Target: Creatinase N-terminal domain-containing protein, from Candidatus Kaiserbacteria: MLLTTRTIPGAVLLAKGLNIHTLSVLRPNTVEYLAGSAVGIKIYEIGGVKFWRHVRYQDEAPLYQHIFSSIRHFRYGFALVVKQGKYFHIDPTGKAVYRWRFIDATDVRSDGMSLVQHPKMVGWHRFHVPSGCFADDWSNKK

Starting binder, a nanobody numbered sequentially along the chain shown: QVQLQESGGGLVQAGGSLRLSCAASGNISRLRPMGWYRQAPGKEREFVAAISSNGFTDYADSVKGRFTISRDNAKNTVYLQMNSLKPEDTAVYYCASLNNDYWGQGTQVTVSS

Predicted starting complex, target first:
């Protein structure tokens, strides 16, 4: 089995926190990896339309076939995605971790928390992504 | 286009205090959380504190009770008051607009024992 050398865009080598906005200017078939990650983001272009998927480092195979409106790199085992205008987190198999859908959300932190905004709740709230619970509910069950 | 500029870092003795400032320019989302991250040598960047426009605040466990994040919407500036500093707080501190991935250039905080 051949190990292929992949070209990493210069923005990744600067170690800046890459965002989806920065990824949108990269060339198609470019794969972006965070240091030490086995999962990257590949940019595709079909018919002049660009889209992004998470891919495995070893063979650039996509983790899933469907397309999200937006994706971010995996952080602490989860990735923030947008589909149909709603934010939520997926696991490395591409599956949603919980049934909640948010109007805004952040990447997962090292403590498993994300800040989320839901249309039926005022303001921002702590949400424990691995358990799929708001922080208060999660804390009460511990 | 959003630009974030941190200031207020420096050298301080353990037990001392520093106040960091993050001035934002450009068309920043005032409804999204703004926050601070830090990166010590050889470590991954870690979350420190976040604040929203309506006063919600959140902190990493390692800084709760010692650090206070605040916001002056008129000046478009976010502050981090760091009290009871420890050598473990030594890091480059970055201001960020969370999930818009705008980051400042960082300001060095060094806490001597």
């Amino acid at each position: 089995m051949l190990l292929t050398t992949r070209t990493i865009p210069g923005a990744v080598l600067l170690a800046k926190g890459l965002n989806i906005h920065t990824l949108s200017v990269l060339r198609p078939n470019t794969v972006e990896y965070l240091a030490g990650s086995a999962v990257g983001i590949k940019i595709y272009e079909i018919g002049g339309v660009k889209f992004w998927r998470h891919v495995r480092y070893q063979d650039e195979a996509p983790l899933y076939q469907h397309i999200f409106s937006s994706i971010r790199h995996f952080r602490y085992g989860f990735a923030l995605v947008v589909k149909q205008g709603k934010y939520f987190h997926i696991d490395p198999t591409g599956k949603a971790v919980y049934r909640w859908r948010f109007i805004d959300a952040t990447d997962v932190r090292s403590d498993g928390m994300s800040l989320v905004q839901h249309p039926k709740m005022v303001g921002w709230h702590r949400f424990h992504v691995p358990s799929g619970c708001f922080a208060d509910d999660w804390s009460n069950k511990k | 286009q959003v630009q974030l500029q941190e200031s207020g870092g420096g050298l301080v003795q353990a037990g001392g205090s520093l106040r960091l400032s993050c001035a934002a320019s450009g068309n920043i989302s005032r409804l999204r959380p703004m926050g601070w991250y830090r990166q010590a040598p050889g470590k991954e960047r870690e979350f420190v504190a976040a604040i929203s426009s309506n006063g919600f605040t959140d902190y990493a466990d390692s800084v709760k009770g010692r650090f206070t994040i605040s916001r002056d919407n008129a000046k478009n500036t976010v502050y981090l008051q760091m009290n009871s500093l420890k050598p473990e707080d030594t890091a480059v501190y970055y201001c960020a607009s969370l999930n818009n991935d705008y980051w400042g250039q960082g300001t060095q905080v060094t806490v001597s024992s």

Every structure and every change in binding described here was computed, with each variant judged by how favorably a structure prediction model rated its interface; nothing was measured.

### Trial 1: N54→Y and D58→E

The first candidate carried two mutations in CDR2, N54→Y and D58→E. Its binding was predicted to be worse than that of the running best, here the starting design. In that design, the binder's N54 made only slight contact with the target's G123, while D58 formed salt bridges with the target's R109 and R126. The model could not place the variant with confidence, so its new contacts are unknown. Glutamate keeps the negative charge but is longer, and tyrosine is much bulkier than asparagine; the pair cannot be separated here. Neither mutation was kept.

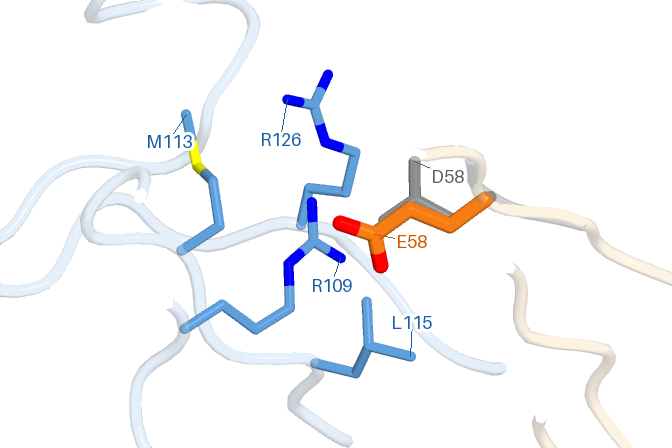
D58→E near the target's R109, M113, L115 and R126, with the old side chain in gray, the new one in orange and the target's residues in blue, laid onto the earlier design's pose. These views use one predicted model apiece and draw its polar contacts as dashes; the text counts only contacts that most of the models share.

### Trial 2: F56→W and D58→P

Once F56→W and D58→P were made, again both in CDR2, the binder was predicted to grip the target more loosely than the running best did. F56 had rested against the target's L115 and W124, and D58 had held its two arginines. No reliable pose emerged for the variant. Proline has no charge to offer R109 and R126, which probably hurt, but the effect of W56 cannot be told apart from it. The starting design stayed in place.

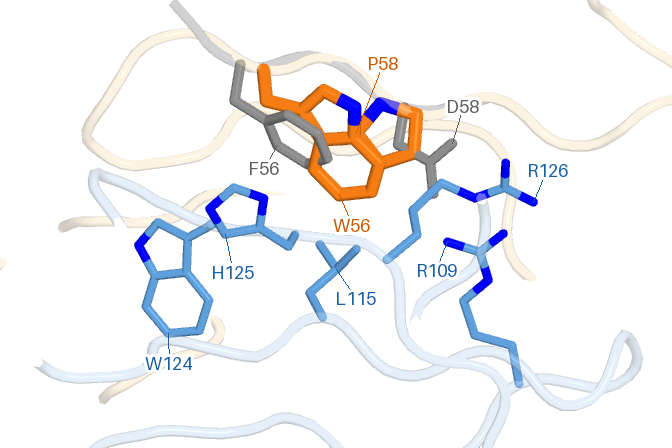
F56→W and D58→P near the target's R109, L115, W124, H125 and R126, laid onto the earlier design's pose.

### Trial 3: L98→A

The candidate bearing L98→A, a single mutation in CDR3, was predicted to engage the target less tightly than the running best did. L98 had lain against the target's T106. The variant's pose was too uncertain to read, but alanine is much smaller than leucine and probably left less surface in contact. L98 was retained.

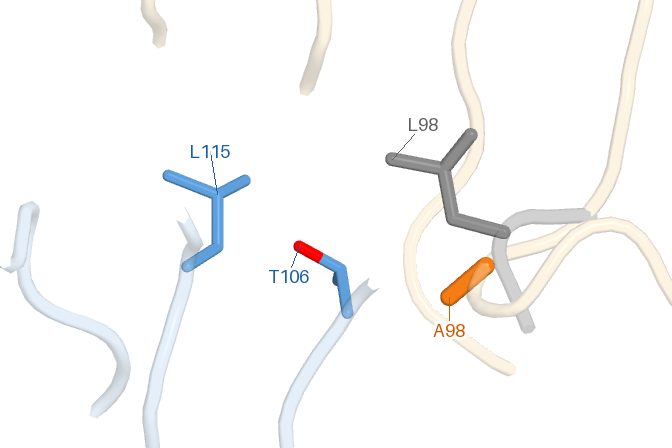
L98→A near the target's T106 and L115, laid onto the earlier design's pose.

### Trial 4: D58→Q and L98→I

Following D58→Q in CDR2 and L98→I in CDR3, the complex was predicted to show impaired binding. The original residues were the partner of the target's R109 and R126 and the neighbor of its T106. Once more the model gave no trustworthy pose. Glutamine is polar but uncharged, so it cannot form D58's salt bridges; whether I98 also did harm stayed open. Both mutations were dropped.

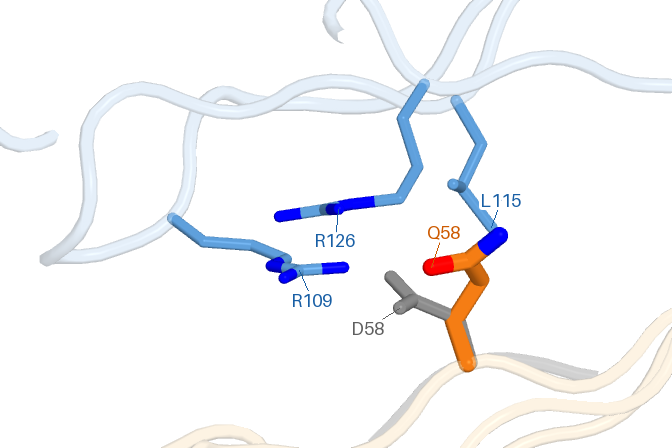
D58→Q near the target's R109, L115 and R126, laid onto the earlier design's pose.

### Trial 5: P33→V

Binding of the candidate with P33→V, in CDR1, was predicted to be better than that of the running best. P33 had touched the target's L115 and W124; V33 touched T106 and W124 instead, as the whole pose shifted. The shift cost the binder's D101 its salt bridge with the target's R72. Both side chains are small and nonpolar, and the contacts do not clearly explain the gain. V33 was carried forward into a new running best.

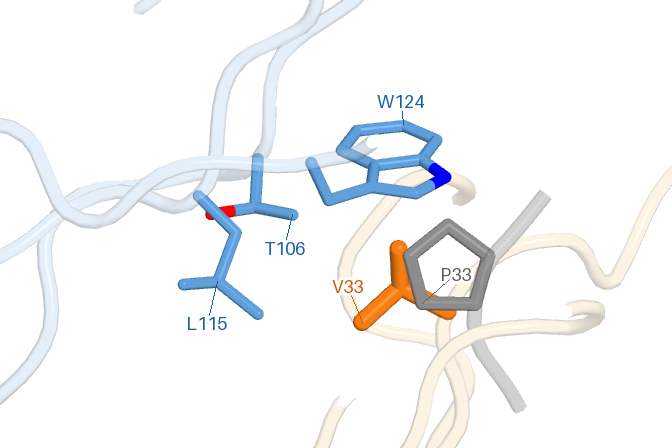
P33→V near the target's T106, L115 and W124.

### Trial 6: D58→Q

With D58→Q made alone on the V33 background, the binder was predicted to grip the target far more loosely than the running best did. D58 still paired with the target's R109 and R126 before the change, and the variant could not be placed confidently. This time no second mutation clouds the picture: losing the negative charge is the likely reason. D58 stayed.

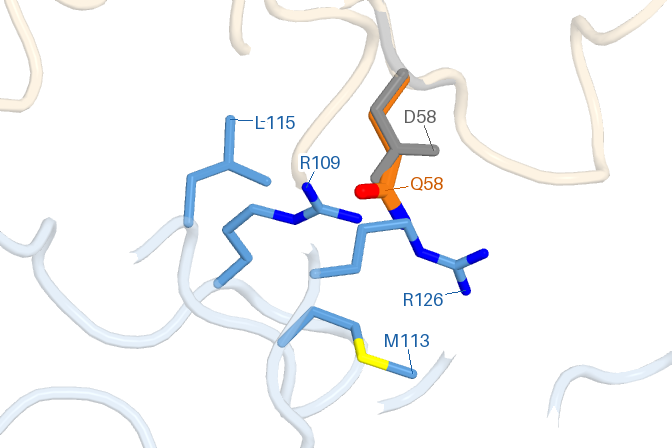
D58→Q near the target's R109, M113, L115 and R126, laid onto the earlier design's pose.

### Trial 7: N54→L and D101→Q

The candidate bearing N54→L in CDR2 and D101→Q in CDR3 was predicted to engage the target far less tightly than the running best did. N54 had made slight contact with the target's G123 and W124. D101, in the shifted pose, formed a salt bridge with the target's R75, though it also sat near the like-charged D107. No dependable pose was available afterward. Q101 cannot form that salt bridge, a plausible part of the loss, but L54 may have contributed too. Neither was adopted.

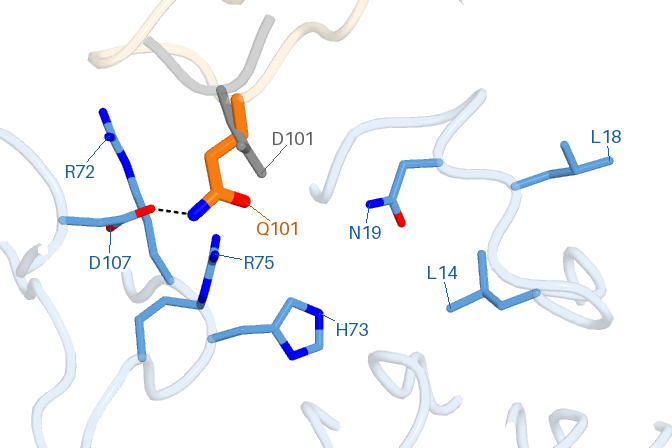
D101→Q near the target's L14, L18, N19, R72, H73, R75 and D107.

### Trial 8: D101→R

Following D101→R, the complex was predicted to show severely impaired binding. The salt bridge with the target's R75 was gone, and R101 lay against the target's R72, another positive charge. The pose shifted, and the binder's V33 lost its contact with T106. Repulsion between the two arginines probably contributed. D101 was kept.

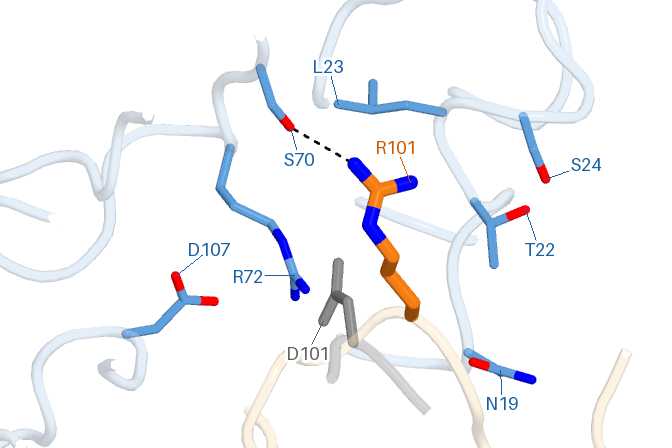
D101→R near the target's N19, T22, L23, S24, S70, R72 and D107.

### Trial 9: V33→Y

Binding of the candidate with V33→Y was predicted to be far worse than that of the running best. V33 had nestled against the target's T106 and W124; the model could not settle on a position for the variant. Tyrosine is much larger than valine, and this part of CDR1 may have lacked room for it. V33 remained.

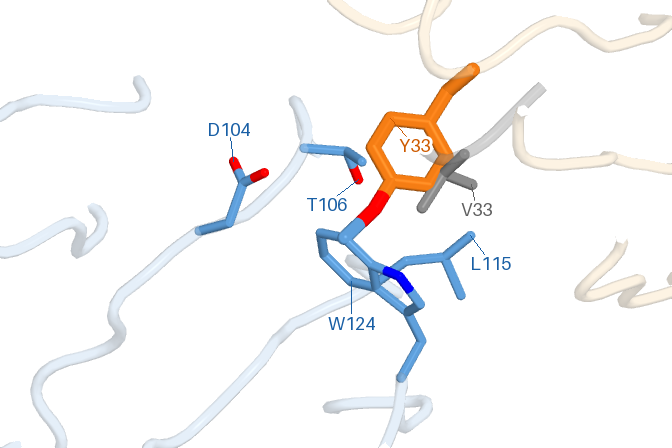
V33→Y near the target's D104, T106, L115 and W124.

### Trial 10: R32→M

With R32→M made in CDR1, the binder was predicted to grip the target about as tightly as the running best did. R32's salt bridge with the target's D104 disappeared, while M32 touched W124 and the binder's N99 came into contact with D104. These new contacts may have offset the lost charge pair. With no clear gain, R32 was retained.

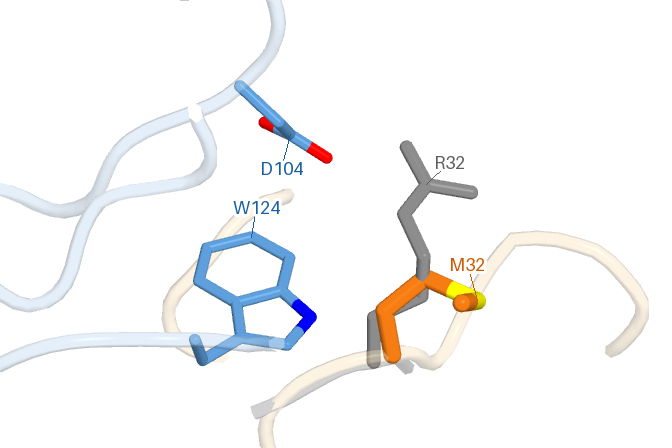
R32→M near the target's D104 and W124.

### Trial 11: D58→I

The candidate bearing D58→I was predicted to engage the target far less tightly than the running best did. D58's salt bridges with the target's R109 and R126 were again at stake, and no reliable pose replaced them. Isoleucine is nonpolar and uncharged, so it probably suits this pair of arginines poorly. D58 stayed.

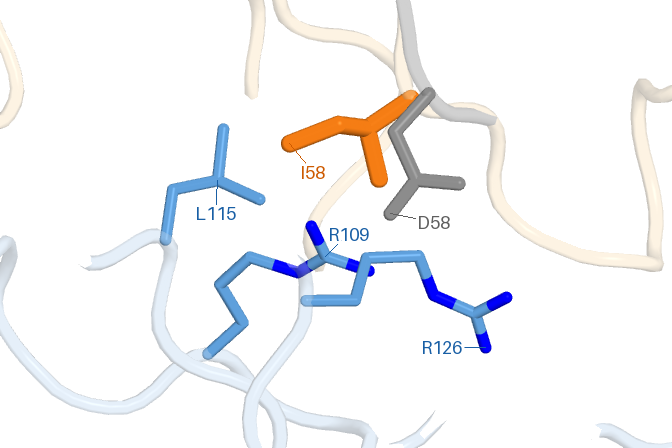
D58→I near the target's R109, L115 and R126, laid onto the earlier design's pose.

### Trial 12: D101→I

Following D101→I, the complex was predicted to show impaired binding. I101 rested against the target's R72, but the salt bridge with R75 was lost, as was V33's contact with T106. Removing the like charge near the target's D107 did not make up for this, probably because the attraction to R75 went with it. D101 was kept.

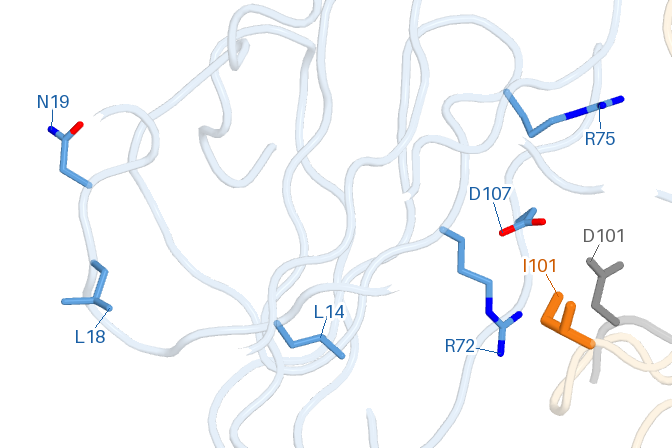
D101→I near the target's L14, L18, N19, R72, R75 and D107.

### Trial 13: S52→A and N100→T

Binding of the candidate with S52→A in CDR2 and N100→T in CDR3 was predicted to be better than that of the running best. A52 kept S52's contact with the target's W124. N100 had only grazed R72, whereas T100 made a hydrogen bond to the target's H21 through its backbone. The binder's N99 also gained contact with D104. The added contacts are a possible reason, but the two mutations were never tested apart. Both were carried forward together.

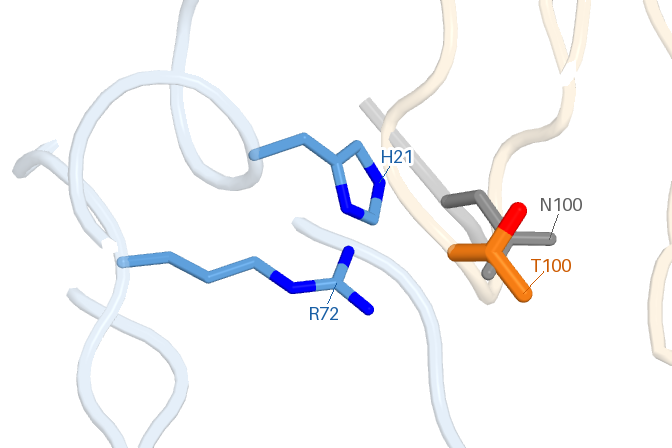
N100→T near the target's H21 and R72.

### Trial 14: N99→D

Once N99→D was made in CDR3, the binder was predicted to grip the target far more loosely than the running best did. N99 had bonded to the target's R72 through its backbone and had hydrogen-bonded to D104. D99 kept only the first. The pose shifted, and the backbone bonds from L98 to R72 and from T100 to H21 were lost, despite some new contacts elsewhere. A negative side chain was probably unwelcome beside the target's negative D104. N99 stayed.

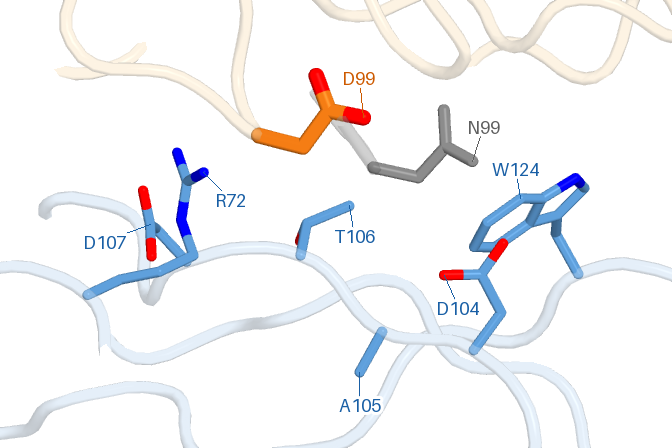
N99→D near the target's R72, D104, A105, T106, D107 and W124.

### Trial 15: N54→D

The candidate bearing N54→D was predicted to engage the target more tightly than the running best did. N54 had made slight contact with the target's G123 and W124; the side chain of D54 hydrogen-bonded to the backbone of W124 and rested against that residue. The neighboring S53 gained a hydrogen bond to W124 as well. These added polar contacts probably helped. D54 was carried forward.

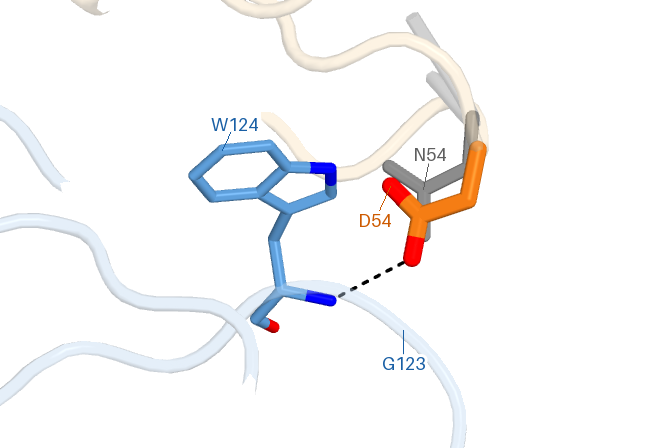
N54→D near the target's G123 and W124.

### The overall best

The best design combined P33→V, S52→A, N100→T and N54→D, and was predicted to bind far better than the starting design: QVQLQESGGGLVQAGGSLRLSCAASGNISRLRVMGWYRQAPGKEREFVAAIASDGFTDYADSVKGRFTISRDNAKNTVYLQMNSLKPEDTAVYYCASLNTDYWGQGTQVTVSS

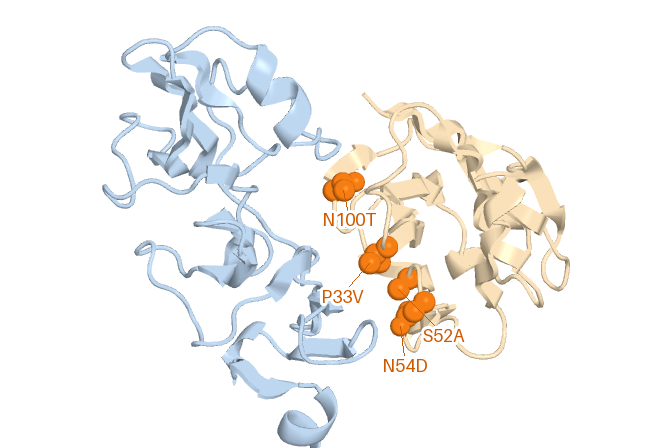
The whole final complex, with the target in pale blue, the binder in pale orange and the side chains that differ from the start as orange spheres.

### What this target wants from a binder

The predictions favor a negative charge at position 58, facing the target's R109 and R126. Aspartate is the safest choice: glutamine and isoleucine each failed alone, while glutamate and proline failed only alongside other mutations.

Position 101, near the target's R72 and R75, also favors aspartate. Arginine and isoleucine did worse there, and glutamine did so in a pair. Position 99 favors neutral asparagine, since aspartate beside D104 was strongly disfavored.

Around the target's W124 and T106, position 33 favors small, nonpolar valine over proline, and especially over bulky tyrosine. Position 98 favors leucine over alanine; isoleucine remains unresolved. Position 54 favors aspartate over asparagine, while tyrosine and leucine were tried only in losing pairs.

A52 and T100 are supported only as a pair. Position 32 looks tolerant, with arginine and methionine predicted to be about equal. Above all, avoid giving up the acidic side chains that face the target's arginines, or adding negative charge beside D104.